Engineer: How does a nanobody grip a site made mostly of loops, where exposed aromatic rings lie among acidic side chains that prefer water?

The target is intraflagellar transport protein 25 homolog from Scleractinia: MFDVALSSAGATIALATSFDENHPPENIIDGSLDTFWPTTGMFPQEFIITFSALMSIGNIKLLSSNVKALSIEKSTKTEALDFEPLVDKEYEHSEGQMQRDEIKIPVTSACHLKFVIKSGFDHFVSIHNVSVDGTAVH

The starting nanobody is: QLQLVESGGGLVQAGGSLRLSCTASGSSFEMGWFRQGPGKEREFVASIYIFGGNTYYVDSVKGRFTISRDNAKNTLYLQMNSLKSEDTAVYYCAAYEFVGLRLLRHWGKGTRVTVSS

Backbone model:
């Protein structure tokens, strides 16, 4: 098991609906807790992590701020298409505090994960880290 | 300590214009304007990401208000056009920074805008 979502492990950000030059969406998967990706528009906002291969995954760790409602979807296609639901989360308000969530899921296969931020507690949210415990499927 | 000083408020007739200014003593990744009308909670108005320049507005001010900044002066502006009586409020400058893993929001003292009919 290793963090299959790390950019150093070959993961990429295939899509992000918000962009700020100094806080690019790649900050989500750089392994640093000091970097972040903020949203810059109306909800919903989303980003897609593409793994280096088809992966077997069972655990998603999220470090964020101001997230209220979040859906995670997955795809096993070569292209980031045909997403299906994986998990829904609702978070409590935690003024100024980081939200740390370890999301355990039944073991499943994925090439891509889509994170759909449906709402937040402020006009923006920030995503500081996503890590995913997994291994390559042969 | 990040400090914010607003100016430019005043009395203006409906349909008129005002430009608010906010000078910051330090850096942040995002700045914005909030307002608090009589008997109301403080509400978001507009924001700008300092380096990328992306802007966001509450629907009630879109097309009338423009947020901008001047890098050389470290100053945030809010150009308010076509003012309505509903825009009467104390306007607050806000700035956001992370100190470690804690998100801090800093407020200015506010500047009063009164729109008369």
């Amino acid at each position: 098991m290793f963090d299959v979502a790390l950019s150093s492990a070959g993961a990429t950000i295939a899509l992000a609906t918000s962009f700020d030059e100094n806080h690019p969406p790649e900050n989500i998967i750089d392994g640093s807790l000091d970097t972040f990706w903020p949203t810059t528009g109306m909800f919903p906002q989303e980003f897609i992590i593409t793994f280096s291969a088809l992966m077997s995954i069972g655990n998603i760790k999220l470090l964020s701020s101001n997230v209220k409602a979040l859906s995670i979807e997955k795809s096993t296609k070569t292209e980031a298409l045909d997403f299906e639901p994986l998990v829904d989360k609702e978070y409590e308000h935690s003024e100024g505090q980081m939200q740390r969530d370890e999301i355990k899921i039944p073991v499943t296969s994925a090439c891509h994960l889509k994170f759909v931020i449906k709402s937040g507690f402020d006009h923006f949210v920030s995503i500081h880290n996503v890590s995913v415990d997994g291994t390559a499927v042969h | 300590q990040l400090q914010l000083v607003e100016s430019g408020g005043g009395l203006v007739q409906a349909g008129g214009s005002l430009r608010l200014s906010c000078t910051a003593s330090g850096s942040s990744f995002e700045m914005g304007w909030f307002r608090q009308g009589p008997g109301k909670e403080r509400e978001f108005v507009a924001s700008i990401y300092i380096f990328g320049g992306n802007t966001y507005y509450v629907d009630s001010v879109k097309g009338r208000f423009t947020i901008s900044r001047d890098n050389a002066k470290n100053t945030l502006y809010l150009q308010m056009n076509s003012l309505k009586s509903e825009d009467t409020a104390v306007y607050y400058c806000a700035a956001y920074e992370f100190v470690g893993l804690r998100l801090l929001r800093h407020w200015g003292k506010g500047t009063r805008v009164t729109v008369s009919s």

Analyst: It must cover greasy surfaces while leaving polar groups with partners. All structures and binding outcomes here are computed predictions, not measurements. Numbering is sequential along each chain, and each binder mutant is compared with the parent, the best design so far.

Engineer: In the binder's CDR3 loop, Tyr96 rests against target His123 and Phe124. Is p.Tyr96Glu beneficial, detrimental or neutral?

Analyst: Strongly detrimental in the prediction, with no reliable placement of the binder. Glutamate probably sacrifices ring packing while bringing negative charge near target Asp122.

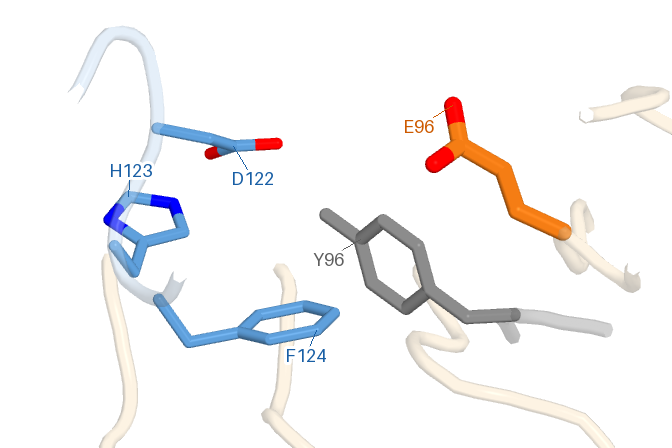
The p.Tyr96Glu site, with the old side chain gray, the new one orange, and target Asp122, His123 and Phe124 blue. These views use one predicted model apiece and draw its polar contacts as dashes; the description keeps to bonds found in a majority of the models.

Engineer: Leu103, also in CDR3, shares a backbone hydrogen bond with target Gly96. Does p.Leu103Ser make a better binder?

Analyst: No, a far poorer one is predicted, and its docking is uncertain. Serine offers the same backbone, which suggests that leucine's hydrophobic side chain matters.

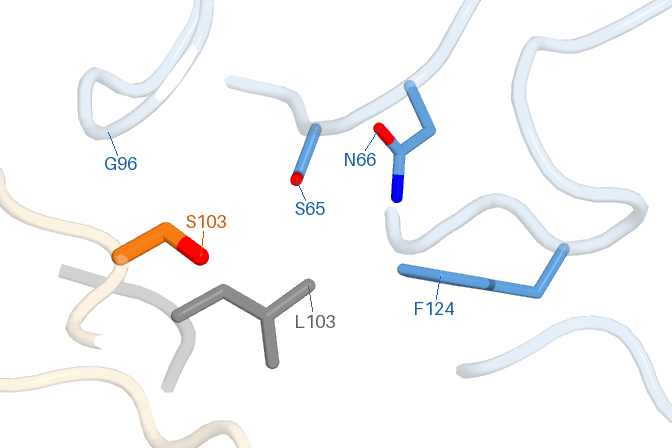
The p.Leu103Ser site with target Ser65, Asn66, Gly96 and Phe124.

Engineer: CDR3's Phe98 lies against target Phe36 and His128. What is the verdict on p.Phe98Met?

Analyst: Unfavourable; predicted binding goes down. No dependable structure emerges, but a flexible chain may substitute poorly for a flat ring.

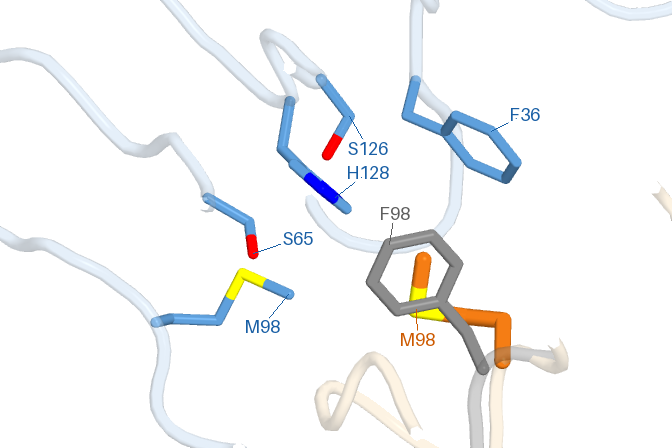
The p.Phe98Met site with target Phe36, Met98 and His128.

Engineer: In CDR2, Phe51 contacts target Asn22. Would p.Phe51Gly help or hurt?

Analyst: Help greatly, by the prediction, so this becomes the parent. Glycine only grazes target Glu21 and Asn22, while binder Leu103 gains contact with target Phe124. Removing a greasy ring from this polar edge may let the binder settle better.

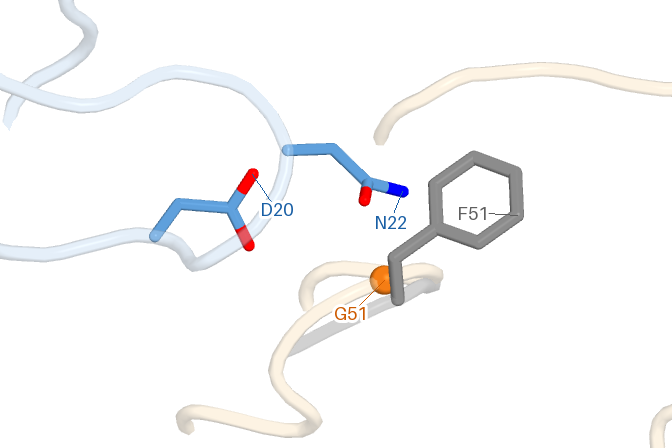
The p.Phe51Gly site with target Asp20 and Asn22.

Engineer: CDR3's Leu101 meets target Leu33 and Met98. Which label fits p.Leu101Trp?

Analyst: Detrimental to modelled binding. Tryptophan merely brushes target Leu33, Gly96 and Met98, so its rigid bulk apparently fits less snugly.

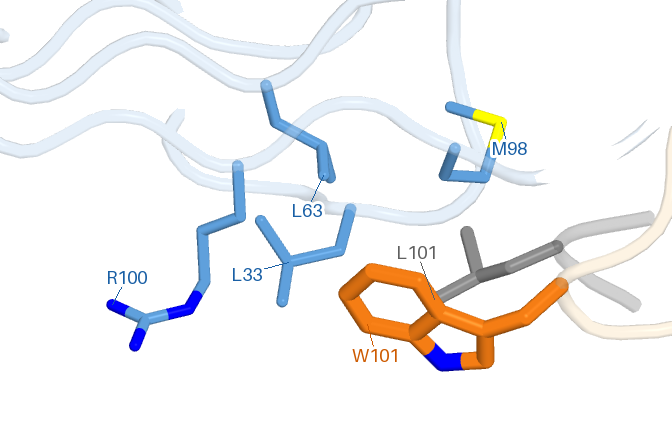
The p.Leu101Trp site with target Leu33, Leu63, Met98 and Arg100.

Engineer: Leu103 now touches target Phe124 as well as Gly96. Does p.Leu103Ile beat the parent?

Analyst: No, it is predicted to be much poorer. Isoleucine still touches target Phe124 but loses the backbone bond. Binder Leu101 leaves target Met98, and binder Arg105 loses its salt bridge to target Glu95. Branching beside the backbone may distort the loop.

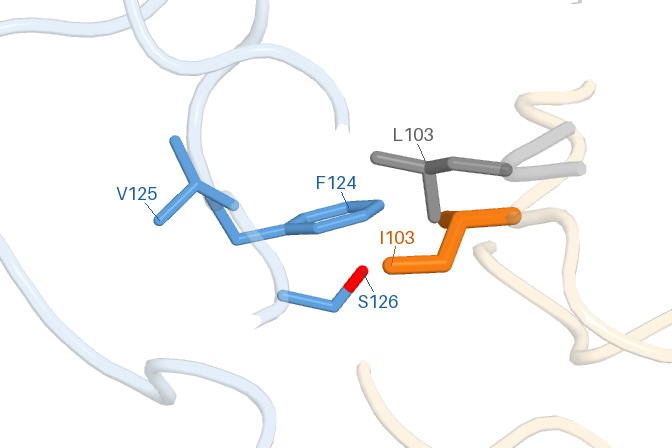
The p.Leu103Ile site, with the old binder overlaid on the new pose, beside target Phe124, Val125 and Ser126.

Engineer: In this parent, Phe98 contacts target Phe36, Met98 and His128. Your verdict on p.Phe98His?

Analyst: Unfavourable; computed binding falls sharply. Histidine retains target Phe36 and His128, but both it and binder Leu101 lose target Met98. A smaller, polar ring seems inadequate here.

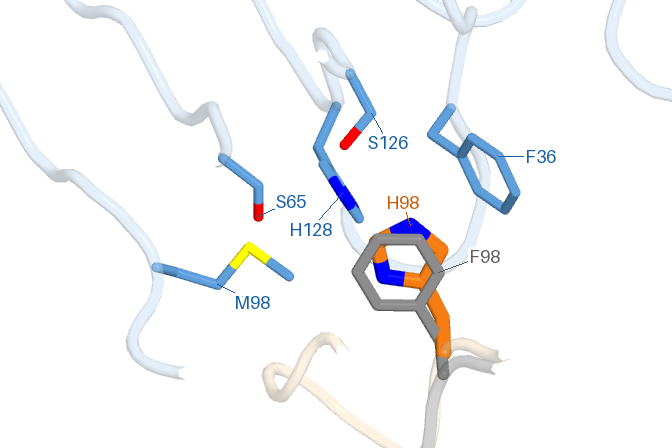
The p.Phe98His site with target Phe36, Met98 and His128.

Engineer: CDR2's Gly52 skims target Asp20 and Glu21. Would p.Gly52Asn help or hurt?

Analyst: Hurt badly, the prediction says. Asparagine hydrogen-bonds to target Thr40 and the backbone of target Phe19, but binder Asn54 loses its own bond to that backbone. The new side chain may displace its neighbour, or the loop may need glycine's flexibility.

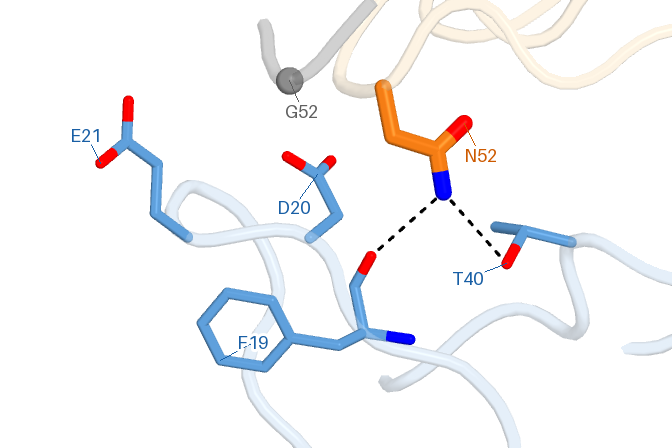
The p.Gly52Asn site with target Phe19, Asp20, Glu21 and Thr40.

Engineer: Tyr56, at the end of CDR2, covers target Gly41, Met42 and His123. Is p.Tyr56Ser beneficial, detrimental or neutral?

Analyst: Neutral as modelled, so the parent stays. Serine hydrogen-bonds to the backbone of target Gly41, while binder Phe98 loses target Met98. The bond may offset the lost packing.

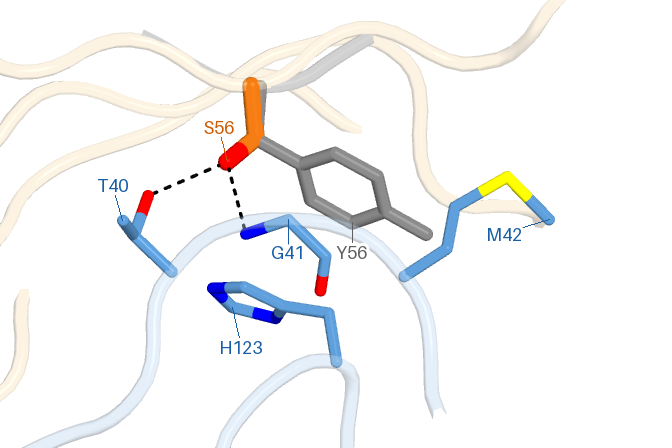
The p.Tyr56Ser site with target Thr40, Gly41, Met42 and His123.

Engineer: Back at Leu103, beside target Gly96 and Phe124, is p.Leu103Gln an improvement?

Analyst: No, expected binding is far weaker. Glutamine keeps the backbone bond and adds hydrogen bonds to target Ser65 and Asn66, but gives up Phe124. The binder also loses packing at target Asp20 and Met98 and the salt bridge to Glu95. Polar bonds apparently cannot replace leucine's fit.

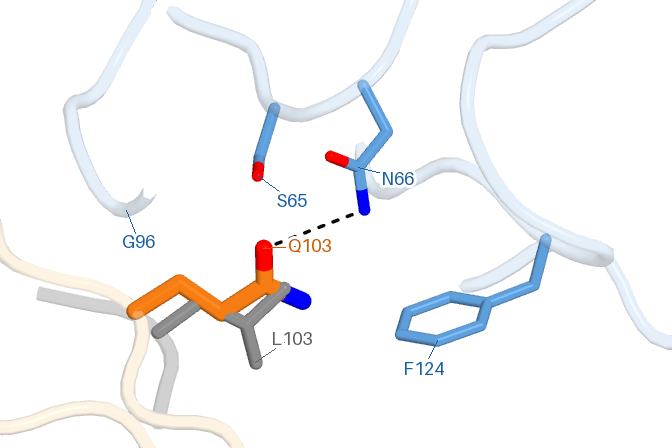
The p.Leu103Gln site with target Ser65, Asn66, Gly96 and Phe124.

Engineer: How do you judge p.Phe98Thr, which removes the ring touching target Phe36, Met98 and His128?

Analyst: Unfavourable; predicted binding drops steeply, leaving no trustworthy arrangement of the complex. Threonine is probably too short to span that patch.

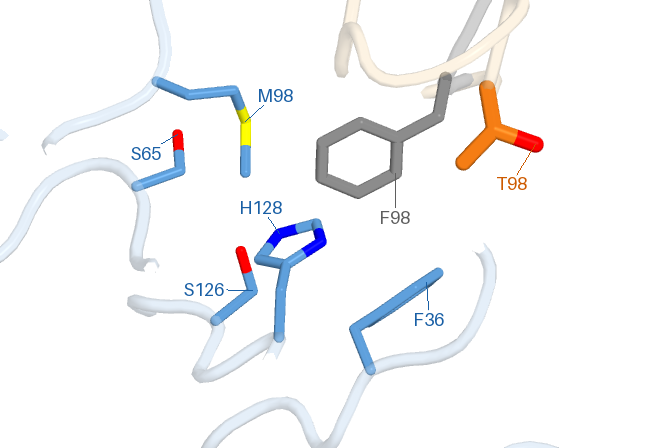
The p.Phe98Thr site with target Phe36, Met98 and His128.

Engineer: Gly51 hardly reaches target Glu21 and Asn22. Would p.Gly51Arg help or hurt?

Analyst: Neither, really, in the prediction, so glycine stays. Arginine lies against target Asn22. Since a long, charged residue is tolerated, phenylalanine's problem is probably its shape or greasiness more than its size.

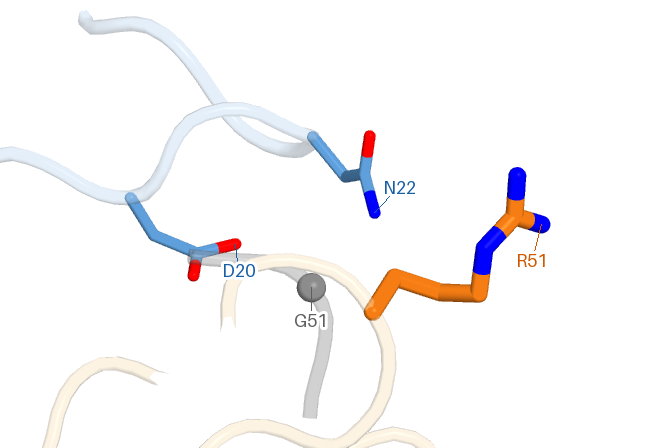
The p.Gly51Arg site with target Asp20 and Asn22.

Engineer: CDR2's Tyr49 contacts target Asp20, Pro38 and Thr40, and hydrogen-bonds to the backbone of Thr39. Which label fits p.Tyr49Phe?

Analyst: Beneficial as computed, and it becomes the parent. The ring loses the bond, keeps its packing and reaches target Phe124, which binder Leu103 releases. Without a hydroxyl to satisfy, it may sit more comfortably.

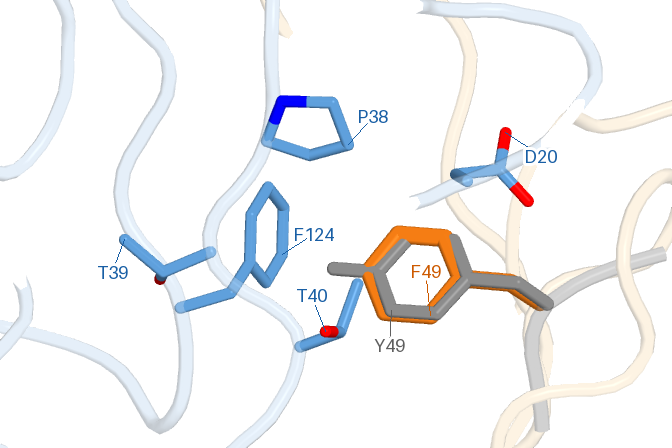
The p.Tyr49Phe site with target Asp20, Pro38, Thr39, Thr40 and Phe124.

Engineer: Phe98 now rests on target Phe36 and His128. Is the p.Phe98Ser mutant the better binder?

Analyst: No, it is predicted to be far poorer. Serine finds no stable contact, and the binder shifts, losing contacts at target Asp20, Thr40 and His123. The ring probably helps anchor the whole interface.

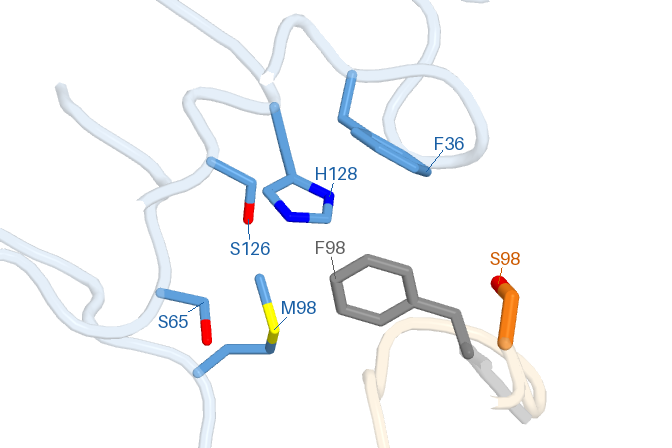
The p.Phe98Ser site with target Phe36, Met98 and His128.

Engineer: Leu103 now nestles against target Gly96, with its backbone bond intact. Your verdict on p.Leu103Tyr?

Analyst: Unfavourable; modelled binding falls a long way. Tyrosine keeps those contacts, touches target Phe124 and hydrogen-bonds to Asp122. Binder Glu30 and Ser47 gain contacts too, but binder Tyr96 loses target Asp122, and the salt bridge to target Glu95 breaks. The newcomer may be competing with Tyr96.

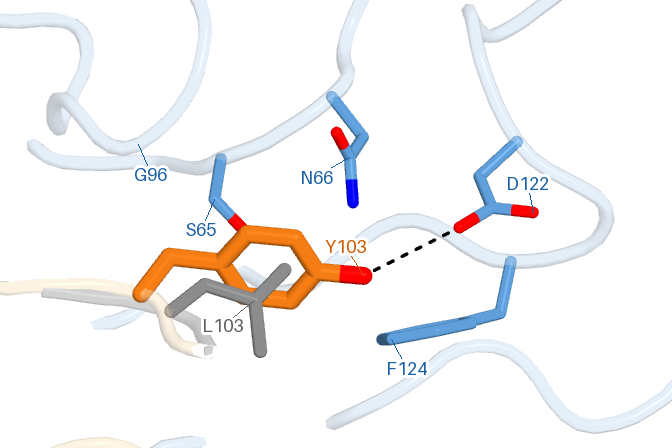
The p.Leu103Tyr site with target Gly96, Asp122 and Phe124.

Engineer: Would p.Phe98Trp, enlarging the ring against target Phe36 and His128, help or hurt?

Analyst: Hurt severely, according to the prediction. Tryptophan adds target Ser65 and Met98, but binder Gly52 loses its backbone bond to target Asp20, and binder Arg105 loses target Glu95. The bulk may push other parts out of alignment.

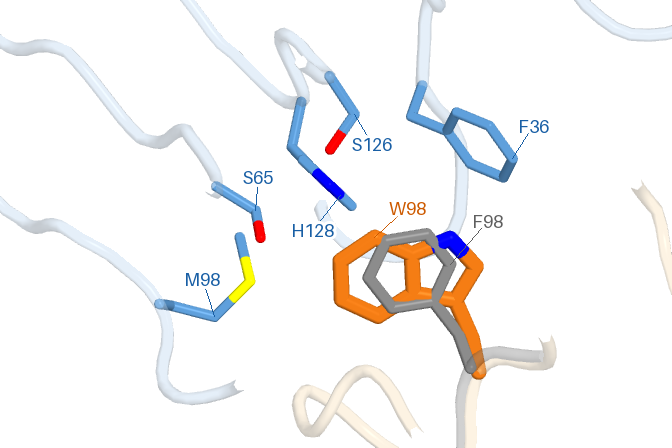
The p.Phe98Trp site with target Phe36, Ser65, Met98 and His128.

Engineer: Tyr56 still covers target Gly41, Met42 and His123. Is p.Tyr56Met beneficial, detrimental or neutral?

Analyst: Beneficial in the prediction, making it the parent. Methionine lies along target Thr40 and Gly41, and binder Phe29 gains target His23. A flexible hydrophobic chain may follow this loop better than a ring, while offering more surface than serine.

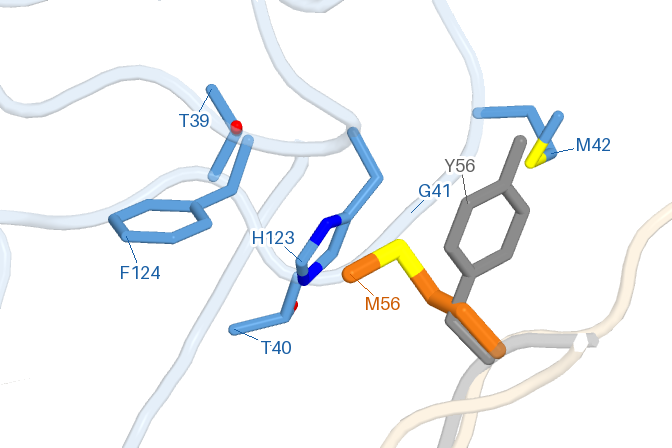
The p.Tyr56Met site with target Thr40, Gly41, Met42 and His123.

Engineer: Ser47, at the start of CDR2, touches target His123. Does p.Ser47Tyr improve on the parent?

Analyst: No, predicted binding is much poorer. Tyrosine still touches target His123, while binder Met56 moves from target Thr40 to Met42. Crowding is plausible, but the contacts do not explain so large a loss.

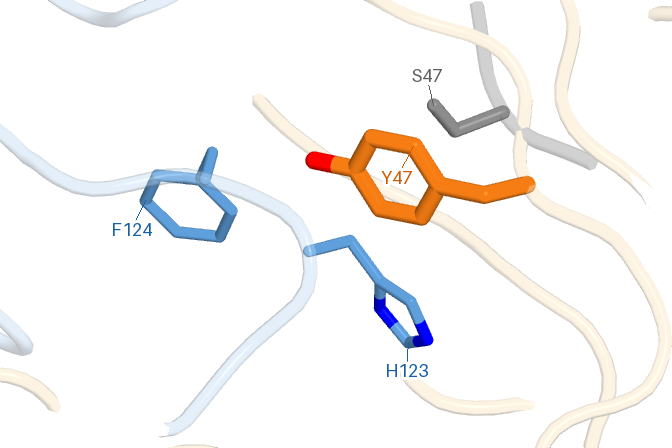
The p.Ser47Tyr site with target His123 and Phe124.

Engineer: Which design ranks highest overall?

Analyst: The one carrying p.Tyr49Phe, p.Phe51Gly and p.Tyr56Met. It is predicted to bind far better than the start, with a confidently modelled interface.

Its sequence is: QLQLVESGGGLVQAGGSLRLSCTASGSSFEMGWFRQGPGKEREFVASIFIGGGNTMYVDSVKGRFTISRDNAKNTLYLQMNSLKSEDTAVYYCAAYEFVGLRLLRHWGKGTRVTVSS

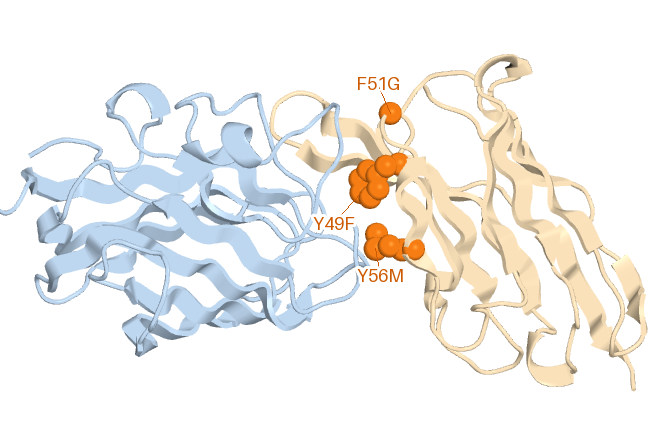
The final complex, with the target pale blue, the binder pale orange and side chains that differ from the start as orange spheres.

Engineer: What does this target want from a binder?

Analyst: The predictions favour closely fitted hydrophobic groups. The binder's Tyr96 covers target His123 and Phe124, its Phe98 meets target Phe36 and His128, and its Phe49 lies over target Pro38 and Thr40. They also favour leucine at binder positions 101 and 103, methionine at 56, glycine or arginine at 51, and small residues at 47 and 52.

Polar links surround that packing. Binder Glu30, Gly52, Asn54 and Leu103 hydrogen-bond to target His123, Asp20, Phe19 and Gly96, respectively, while binder Arg105 pairs with target Glu95 and Asp122.

On the binder, the predictions argue against an acid at 96, phenylalanine at 51, extra bulk at 47, 52 or 101, and every replacement tried at 98 and 103. An added contact is no guarantee of better predicted binding, especially when an existing one is lost with it.